Researcher: The target is a DUF5655 domain-containing protein from Xanthomonadales.

Target sequence: MRNRPTTLVDLYKALESIANSLGPIEFVSRQRYILLRSRRVFADVVVMSDALRLAIHLDRIVTHPLIIKTVAEGRQVTVVTKLRTREDLKAVQLLLREAYELSIA

Starting nanobody, numbered sequentially along the chain: QVKLEESGGGLVQAGGSLRLSCAASGRISLFKALGWFRQTPGKERELVAAIEIINGALHYADSVKGRFTISRDNAKSTVYLQMNSLKPEDTAVYYCAAQRVGRRLLYWGPGTQVTVSS

Structure prediction before any mutation:
């Protein structure tokens, strides 16, 4: 017997829970994505058909298997990840904390 | 400060190869990561390849996997980008980038133009 896979709703709720544990955060809804904002936007998420696309705004080069794209502009280095499971989310949660901490500094 | 000097750019026909070099000032142990970004007009700089110095971990953009190889010469504090099977969409300014141990600021080279003609 197989366990049911985690739904995207459950995965998004897990992301929301982790983000709220970081500190005061506003979730700002847009047509295609949700911004995670403290003093400034530190991440955004798109709920896709089969994954969460989580962009994390950092200021350094990161090598991580879940990163599908990295872009730089000014001092900002944004890593884009594609998350399908709670394990994927756990694997990037320290990066999300780092981005939050940069955003309130 | 860190000085980065790129070389090896130029004009090449599609299907051809180029090798970029980036010499960094100081010992290789000063760096947490070294890598290559590229930029076309109107777009942000996108990571092409990076290497973490201590653990040797590599990262490549999906668009260059199997065609590009990042390598290093620790004694010369130099990273290389071997670019094979070049395509017109690889046309860009290529920037060497460095992250120092203990620093958050990225350091950039002046960039070298790579032009791939069809």
């Amino acid at each position: 017997m197989r366990n049911r896979p985690t739904t995207l709703v459950d995965l998004y709720k897990a992301l929301e829970s982790i983000a709220n544990s970081l500190g005061p955060i506003e979730f700002v809804s847009r047509q295609r994505y949700i911004l995670l904002r403290s003093r400034r936007v530190f991440a955004d998420v798109v709920v896709m058909s089969d994954a969460l696309r989580l962009a994390i705004h950092l200021d350094r080069i990161v090598t991580h298997p879940l990163i599908i794209k990295t872009v730089a502009e000014g001092r900002q280095v944004t890593v884009v990840t594609k998350l399908r499971t709670r394990e994927d989310l756990k694997a990037v949660q320290l990066l999300l904390r780092e981005a939050y901490e940069l955003s309130i500094a | 400060q860190v000085k980065l000097e790129e070389s090896g750019g130029g004009l090449v026909q599609a299907g051809g190869s180029l090798r970029l070099s980036c010499a960094a000032s100081g010992r290789i142990s000063l760096f947490k990561a070294l890598g290559w970004f590229r930029q076309t007009p109107g777009k942000e700089r996108e990571l092409v390849a990076a290497i973490e110095i201590i653990n040797g971990a590599l990262h490549y953009a999906d668009s260059v996997k199997g065609r590009f190889t990042i390598s290093r010469d620790n004694a010369k504090s130099t990273v290389y980008l071997q670019m094979n099977s070049l395509k017109p969409e690889d046309t860009a300014v290529y920037y060497c980038a460095a992250q120092r141990v203990g620093r958050r600021l990225l350091y950039w080279g002046p960039g070298t133009q790579v032009t791939v003609s069809s």

Modeller: All structures and binding outcomes here are computed, not measured.

Researcher: What happens with R to G at position 104, L to Q at 105 and L to E at 106, in the nanobody's CDR3?

Modeller: That variant scores far below the starting design, which remains the template. R104 forms salt bridges with target D59 and E98, while the leucines lie against target R75, I61 and V77. Removing all three plausibly strips away too much, and no reliable pose emerges.

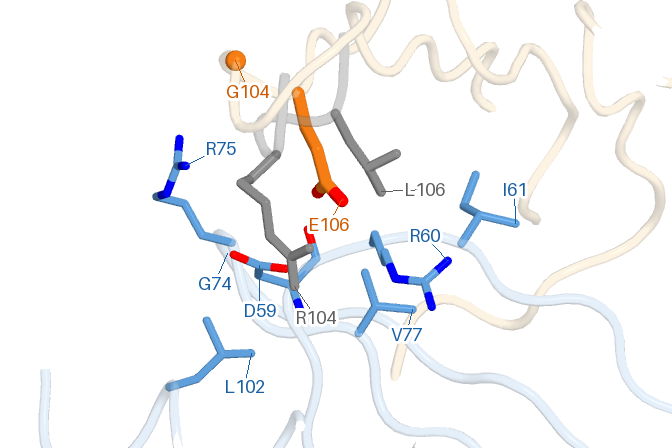
Positions 104 and 106 near target D59, I61 and V77, with old side chains gray, new ones orange and target residues blue. Dashes in these pictures mark polar contacts in a single prediction; the text counts only contacts that most of the models share.

Researcher: And A to G at 97, R to L at 104 and L to D at 106?

Modeller: It scores below the template. G97 grazes target I61, and L104 gives up the salt bridges but contacts target D59 and R75. D106 trades hydrophobic packing for a salt bridge with that arginine, apparently too little compensation.

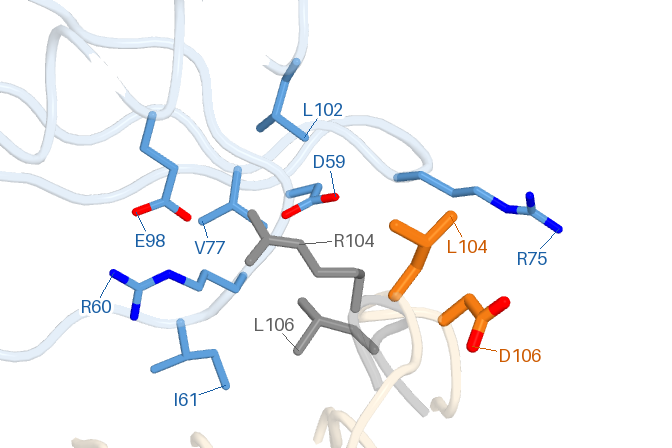
R to L at 104 and L to D at 106, near target D59 and R75.

Researcher: What about L to V at 34, in CDR1, with A to P at 97?

Modeller: This pair scores above the template and replaces it. Both positions go from no steady contact to brushing target I61, while R104 loses its bridge to target E98. The contacts don't explain the gain; both new residues are conformationally restricted and might steady the loop bases.

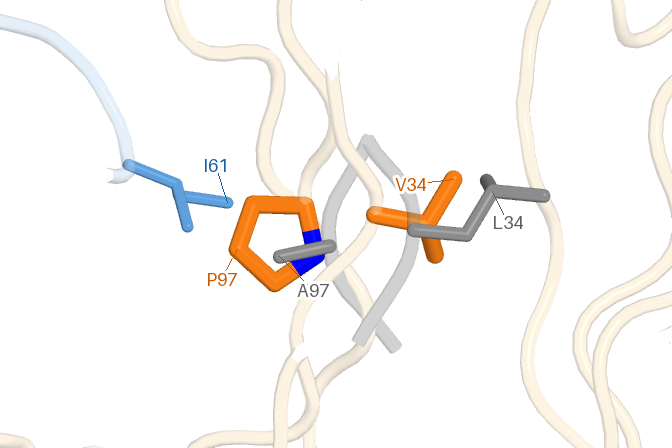
L to V at 34 and A to P at 97, beside target I61.

Researcher: R to M at 104 and L to M at 105?

Modeller: They come out about level, so the template stays. M105 rests on target R75 as leucine does, and M104 only skims target D59. A positive charge at 104 seems dispensable.

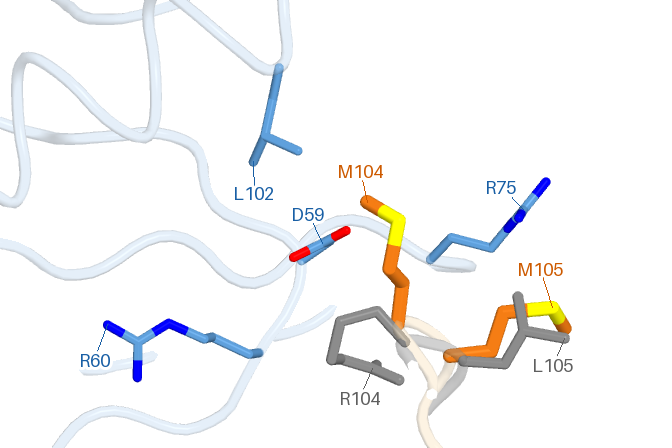
Methionines at 104 and 105, near target D59 and R75.

Researcher: How about V to Y at 34, R to F at 104 and L to F at 106?

Modeller: The variant falls below the template. F106 extends its packing from target I61 to R60 and V77, but F104 leaves target D59 and Y34 still just grazes I61. The nanobody's Q99 loses a hydrogen bond to the I61 backbone, perhaps displaced by the added bulk.

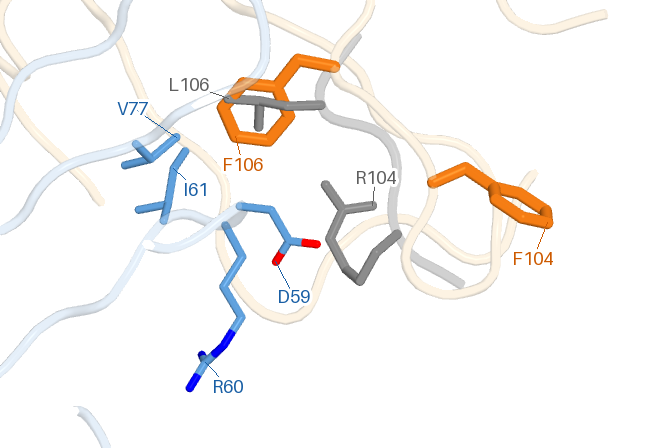
Phenylalanines at 104 and 106, near target D59, R60, I61 and V77.

Researcher: G to L at 35, with E to N at 52 in CDR2?

Modeller: Far below the template, with no dependable pose. G35 lies just beside target I61, where leucine may not fit, and shortening E52 could break its hydrogen bond to target T63.

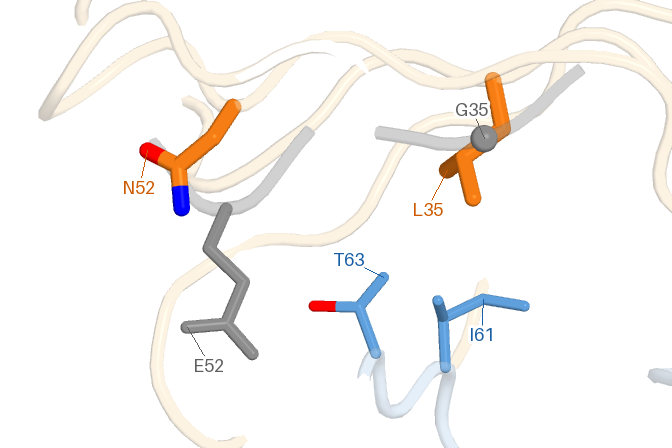
G to L at 35 and E to N at 52, near target I61 and T63.

Researcher: K to E at 32, Q to S at 99 and R to S at 100?

Modeller: These score above the template and are carried forward. S99 keeps glutamine's packing on target R60 and its hydrogen bond to the I61 backbone. Positions 32 and 100 make no steady contact before or after. Shedding positive charge near target R60 may help, though no mutation is isolated.

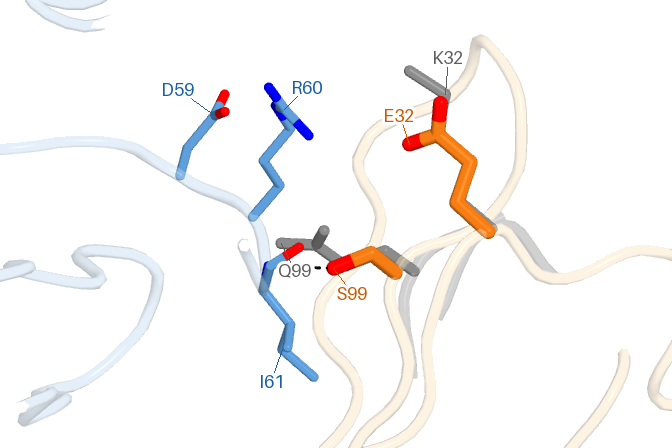
Q to S at 99 and K to E at 32, near target R60 and I61.

Researcher: A to E at 33, G to N at 35 and S to T at 99?

Modeller: The result is far below the template, and the pose is uncertain. All three original residues border target I61. Larger polar groups at 33 and 35 probably suit that hydrophobic side chain poorly.

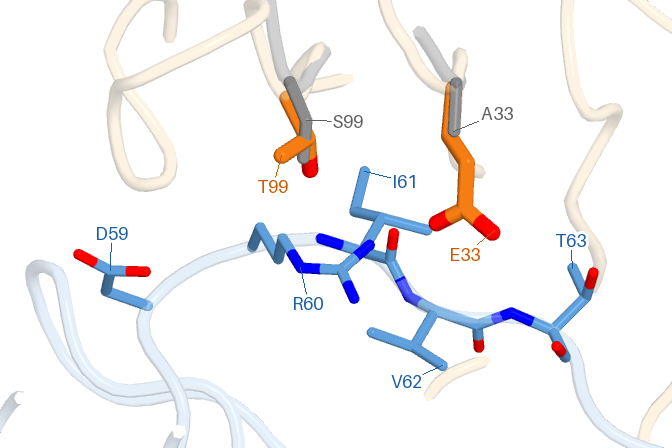
S to T at 99 and A to E at 33, overlaid on the earlier pose near target R60 and I61.

Researcher: R to H at 104 and L to T at 106?

Modeller: About even, leaving the template unchanged. H104 hydrogen-bonds to target D59 and removes a positive charge near target R60, while T106 loses leucine's contact with target R75. The effects may be small or may cancel.

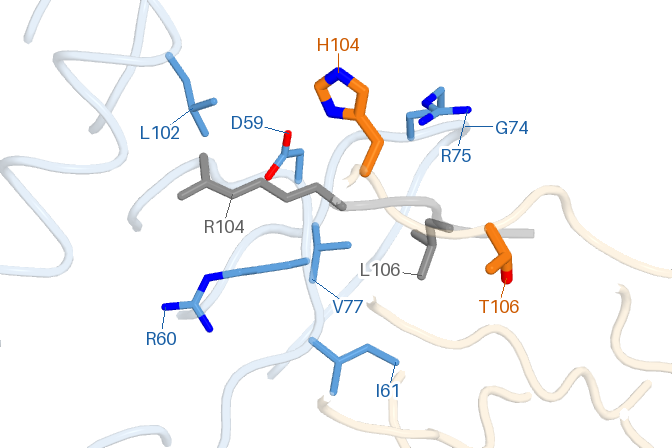
R to H at 104 and L to T at 106, near target D59, R60 and R75.

Researcher: V to T at 34, P to G at 97 and S to F at 99?

Modeller: This lands far below the template, without a trustworthy pose. All three sit by target I61. Phenylalanine cannot make serine's side-chain hydrogen bonds, and glycine may loosen the base of CDR3.

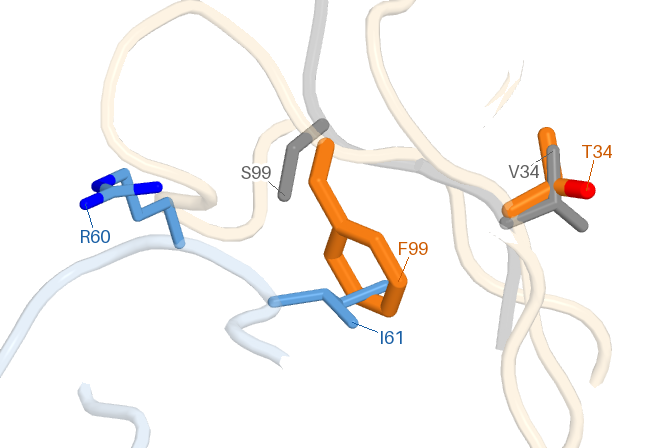
S to F at 99 and V to T at 34, overlaid on the earlier pose near target R60 and I61.

Researcher: A to I at 98, R to G at 104 and L to A at 105?

Modeller: It ends up below the template. I98 and A105 touch target I61 and R75 as lightly as their predecessors, and G104 loses most contact with target D59. The nanobody's R103 gains a salt bridge to target E98, seemingly not enough to offset the trimmed side chains.

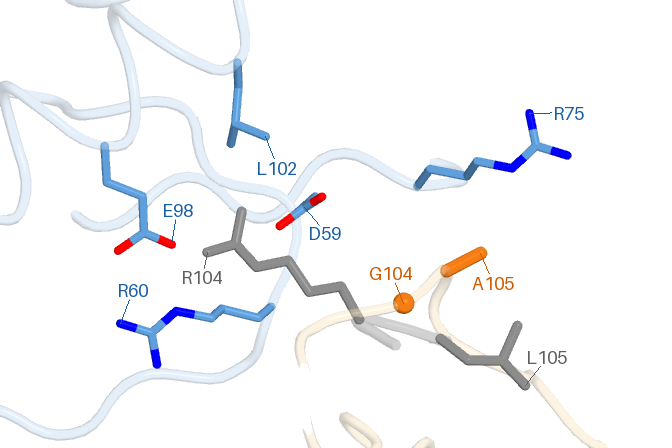
R to G at 104 and L to A at 105, near target D59 and R75.

Researcher: H to N at 59, in CDR2, and L to K at 106?

Modeller: The variant roughly ties with the template, which stays. N59 keeps contact with target T63 but loses I67, and K106 pulls back from target R75. Neither lost contact looks essential.

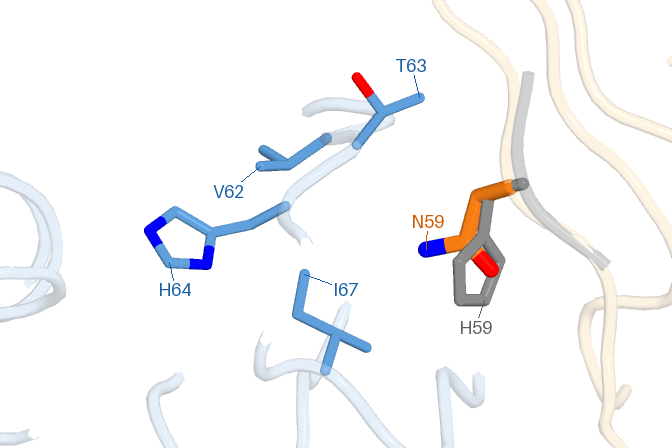
H to N at 59, near target T63 and I67.

Researcher: P to A at 97, R to H at 104 and L to T at 106?

Modeller: Level with the template, so nothing is kept. A97 still brushes target I61, H104 loosens from target D59, and T106 leaves target R75 to hydrogen-bond with the D59 backbone. The same variant with proline also ties, suggesting that proline contributes little in this setting.

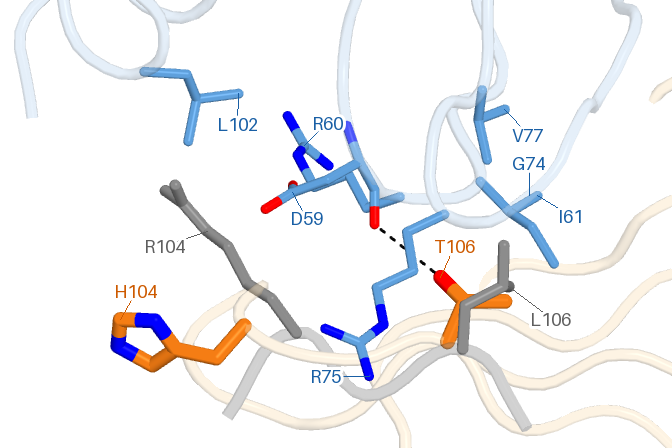
R to H at 104 and L to T at 106, near target D59 and R75.

Researcher: E to Y at 32, A to G at 33 and E to Q at 52?

Modeller: That scores below the template. Y32 gains packing on target R60, but G33 loses most contact with target I61, and Q52 drops the hydrogen bond to target T63. S99 also loses its bond to the I61 backbone, so a looser hold on I61 may be responsible.

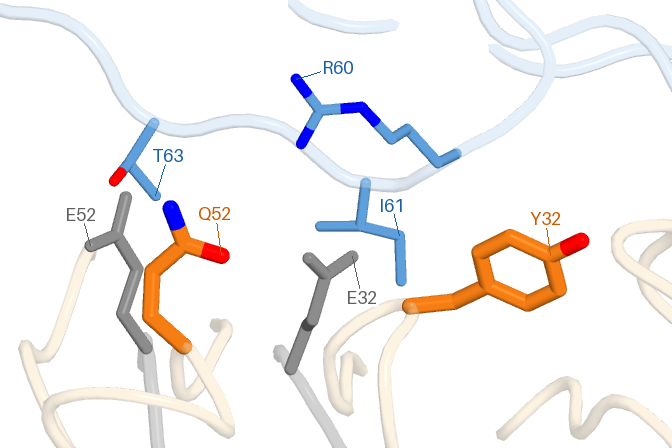
E to Q at 52 and E to Y at 32, near target R60, I61 and T63.

Researcher: E to I at 52 and L to T at 106?

Modeller: Together they score above the template and become the new one. I52 gives up the hydrogen bond to target T63, and T106 makes no steady contact. Instead, the nanobody's Y107 packs against and hydrogen-bonds to target R75, and its E46 meets target K69. The gain may therefore be indirect, with CDR3 settling differently.

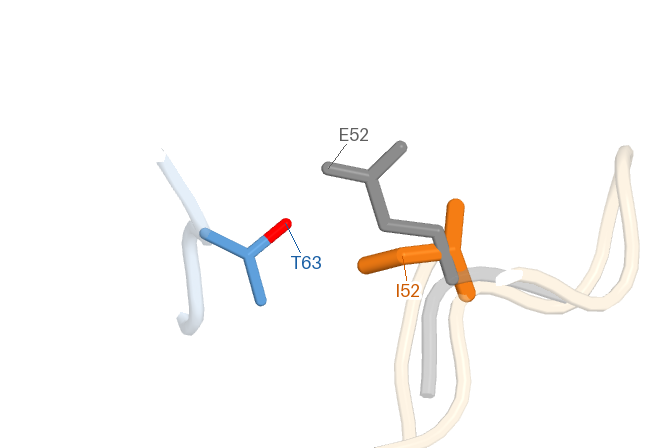
E to I at 52, beside target T63.

Researcher: L to Y at 105 and Y to I at 107?

Modeller: The variant drops far below the template. In the template, L105 packs on target I61 and V77 and shares a backbone hydrogen bond with target D59. Y105 abandons these for target R75, which I107 no longer reaches. Losing both anchors likely outweighs the contacts gained elsewhere.

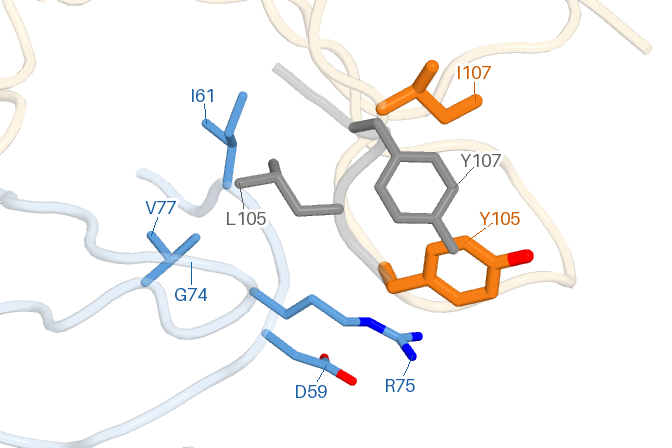
L to Y at 105 and Y to I at 107, near target D59, I61, R75 and V77.

Researcher: V to M at 34, I to S at 52 and S to D at 99?

Modeller: Far below the template. M34 and S52 keep only faint contacts with target I61 and T63. D99 loses serine's hold on target R60 and I61, despite a charge that might suit arginine. L105 and Y107 lose their hydrogen bonds too, suggesting wider disruption of CDR3.

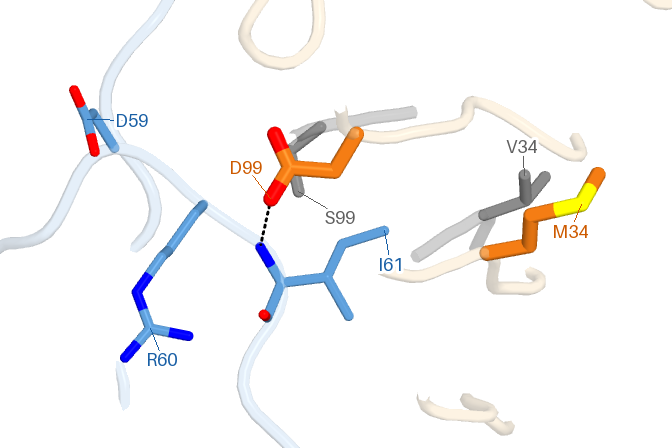
S to D at 99 and V to M at 34, near target R60 and I61.

Researcher: V to F at 34, H to Y at 59 and L to Y at 105?

Modeller: It scores far below the template, and no convincing pose forms. Aromatic rings at 34 and 105 may crowd target I61, while the change at 59 alters a contact with target T63. Their separate effects are unknown.

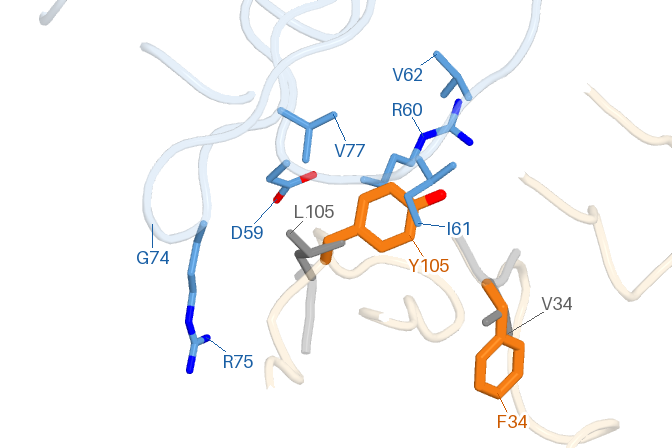
L to Y at 105 and V to F at 34, overlaid on the earlier pose near target D59, I61 and V77.

Researcher: Which design is best overall?

Modeller: The template carrying E32, V34, I52, P97, S99, S100 and T106. It scores far above the start, with a confidently predicted interface.

Final sequence: QVKLEESGGGLVQAGGSLRLSCAASGRISLFEAVGWFRQTPGKERELVAAIIIINGALHYADSVKGRFTISRDNAKSTVYLQMNSLKPEDTAVYYCPASSVGRRLTYWGPGTQVTVSS

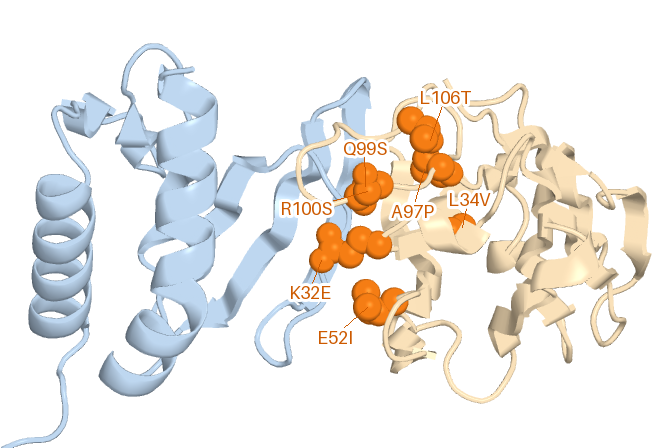
The whole final complex, target pale blue and nanobody pale orange, with changed side chains as orange spheres.

Researcher: What does this target want from a binder?

Modeller: The predictions favor a compact hydrophobic surround for target I61, supplied by the nanobody's A33, F37 and L105. Framework R45 and L47 pair through their backbones with target A72 and T70, and W108 packs on target A72 and G74.

They also favor serine at 99, bonded to the target's I61 backbone, and tyrosine at 107 against target R75. An acidic residue at 32 complements target R60, forming a salt bridge in the final model. Positions 59, 104 and 106 tolerate some substitutions.

Avoid enlarging 33 to 35, aromatics at 104 to 106 other than histidine at 104, acids at 99 or 106, and glycine at 104. Each appears only in lower-scoring variants, though always alongside other mutations.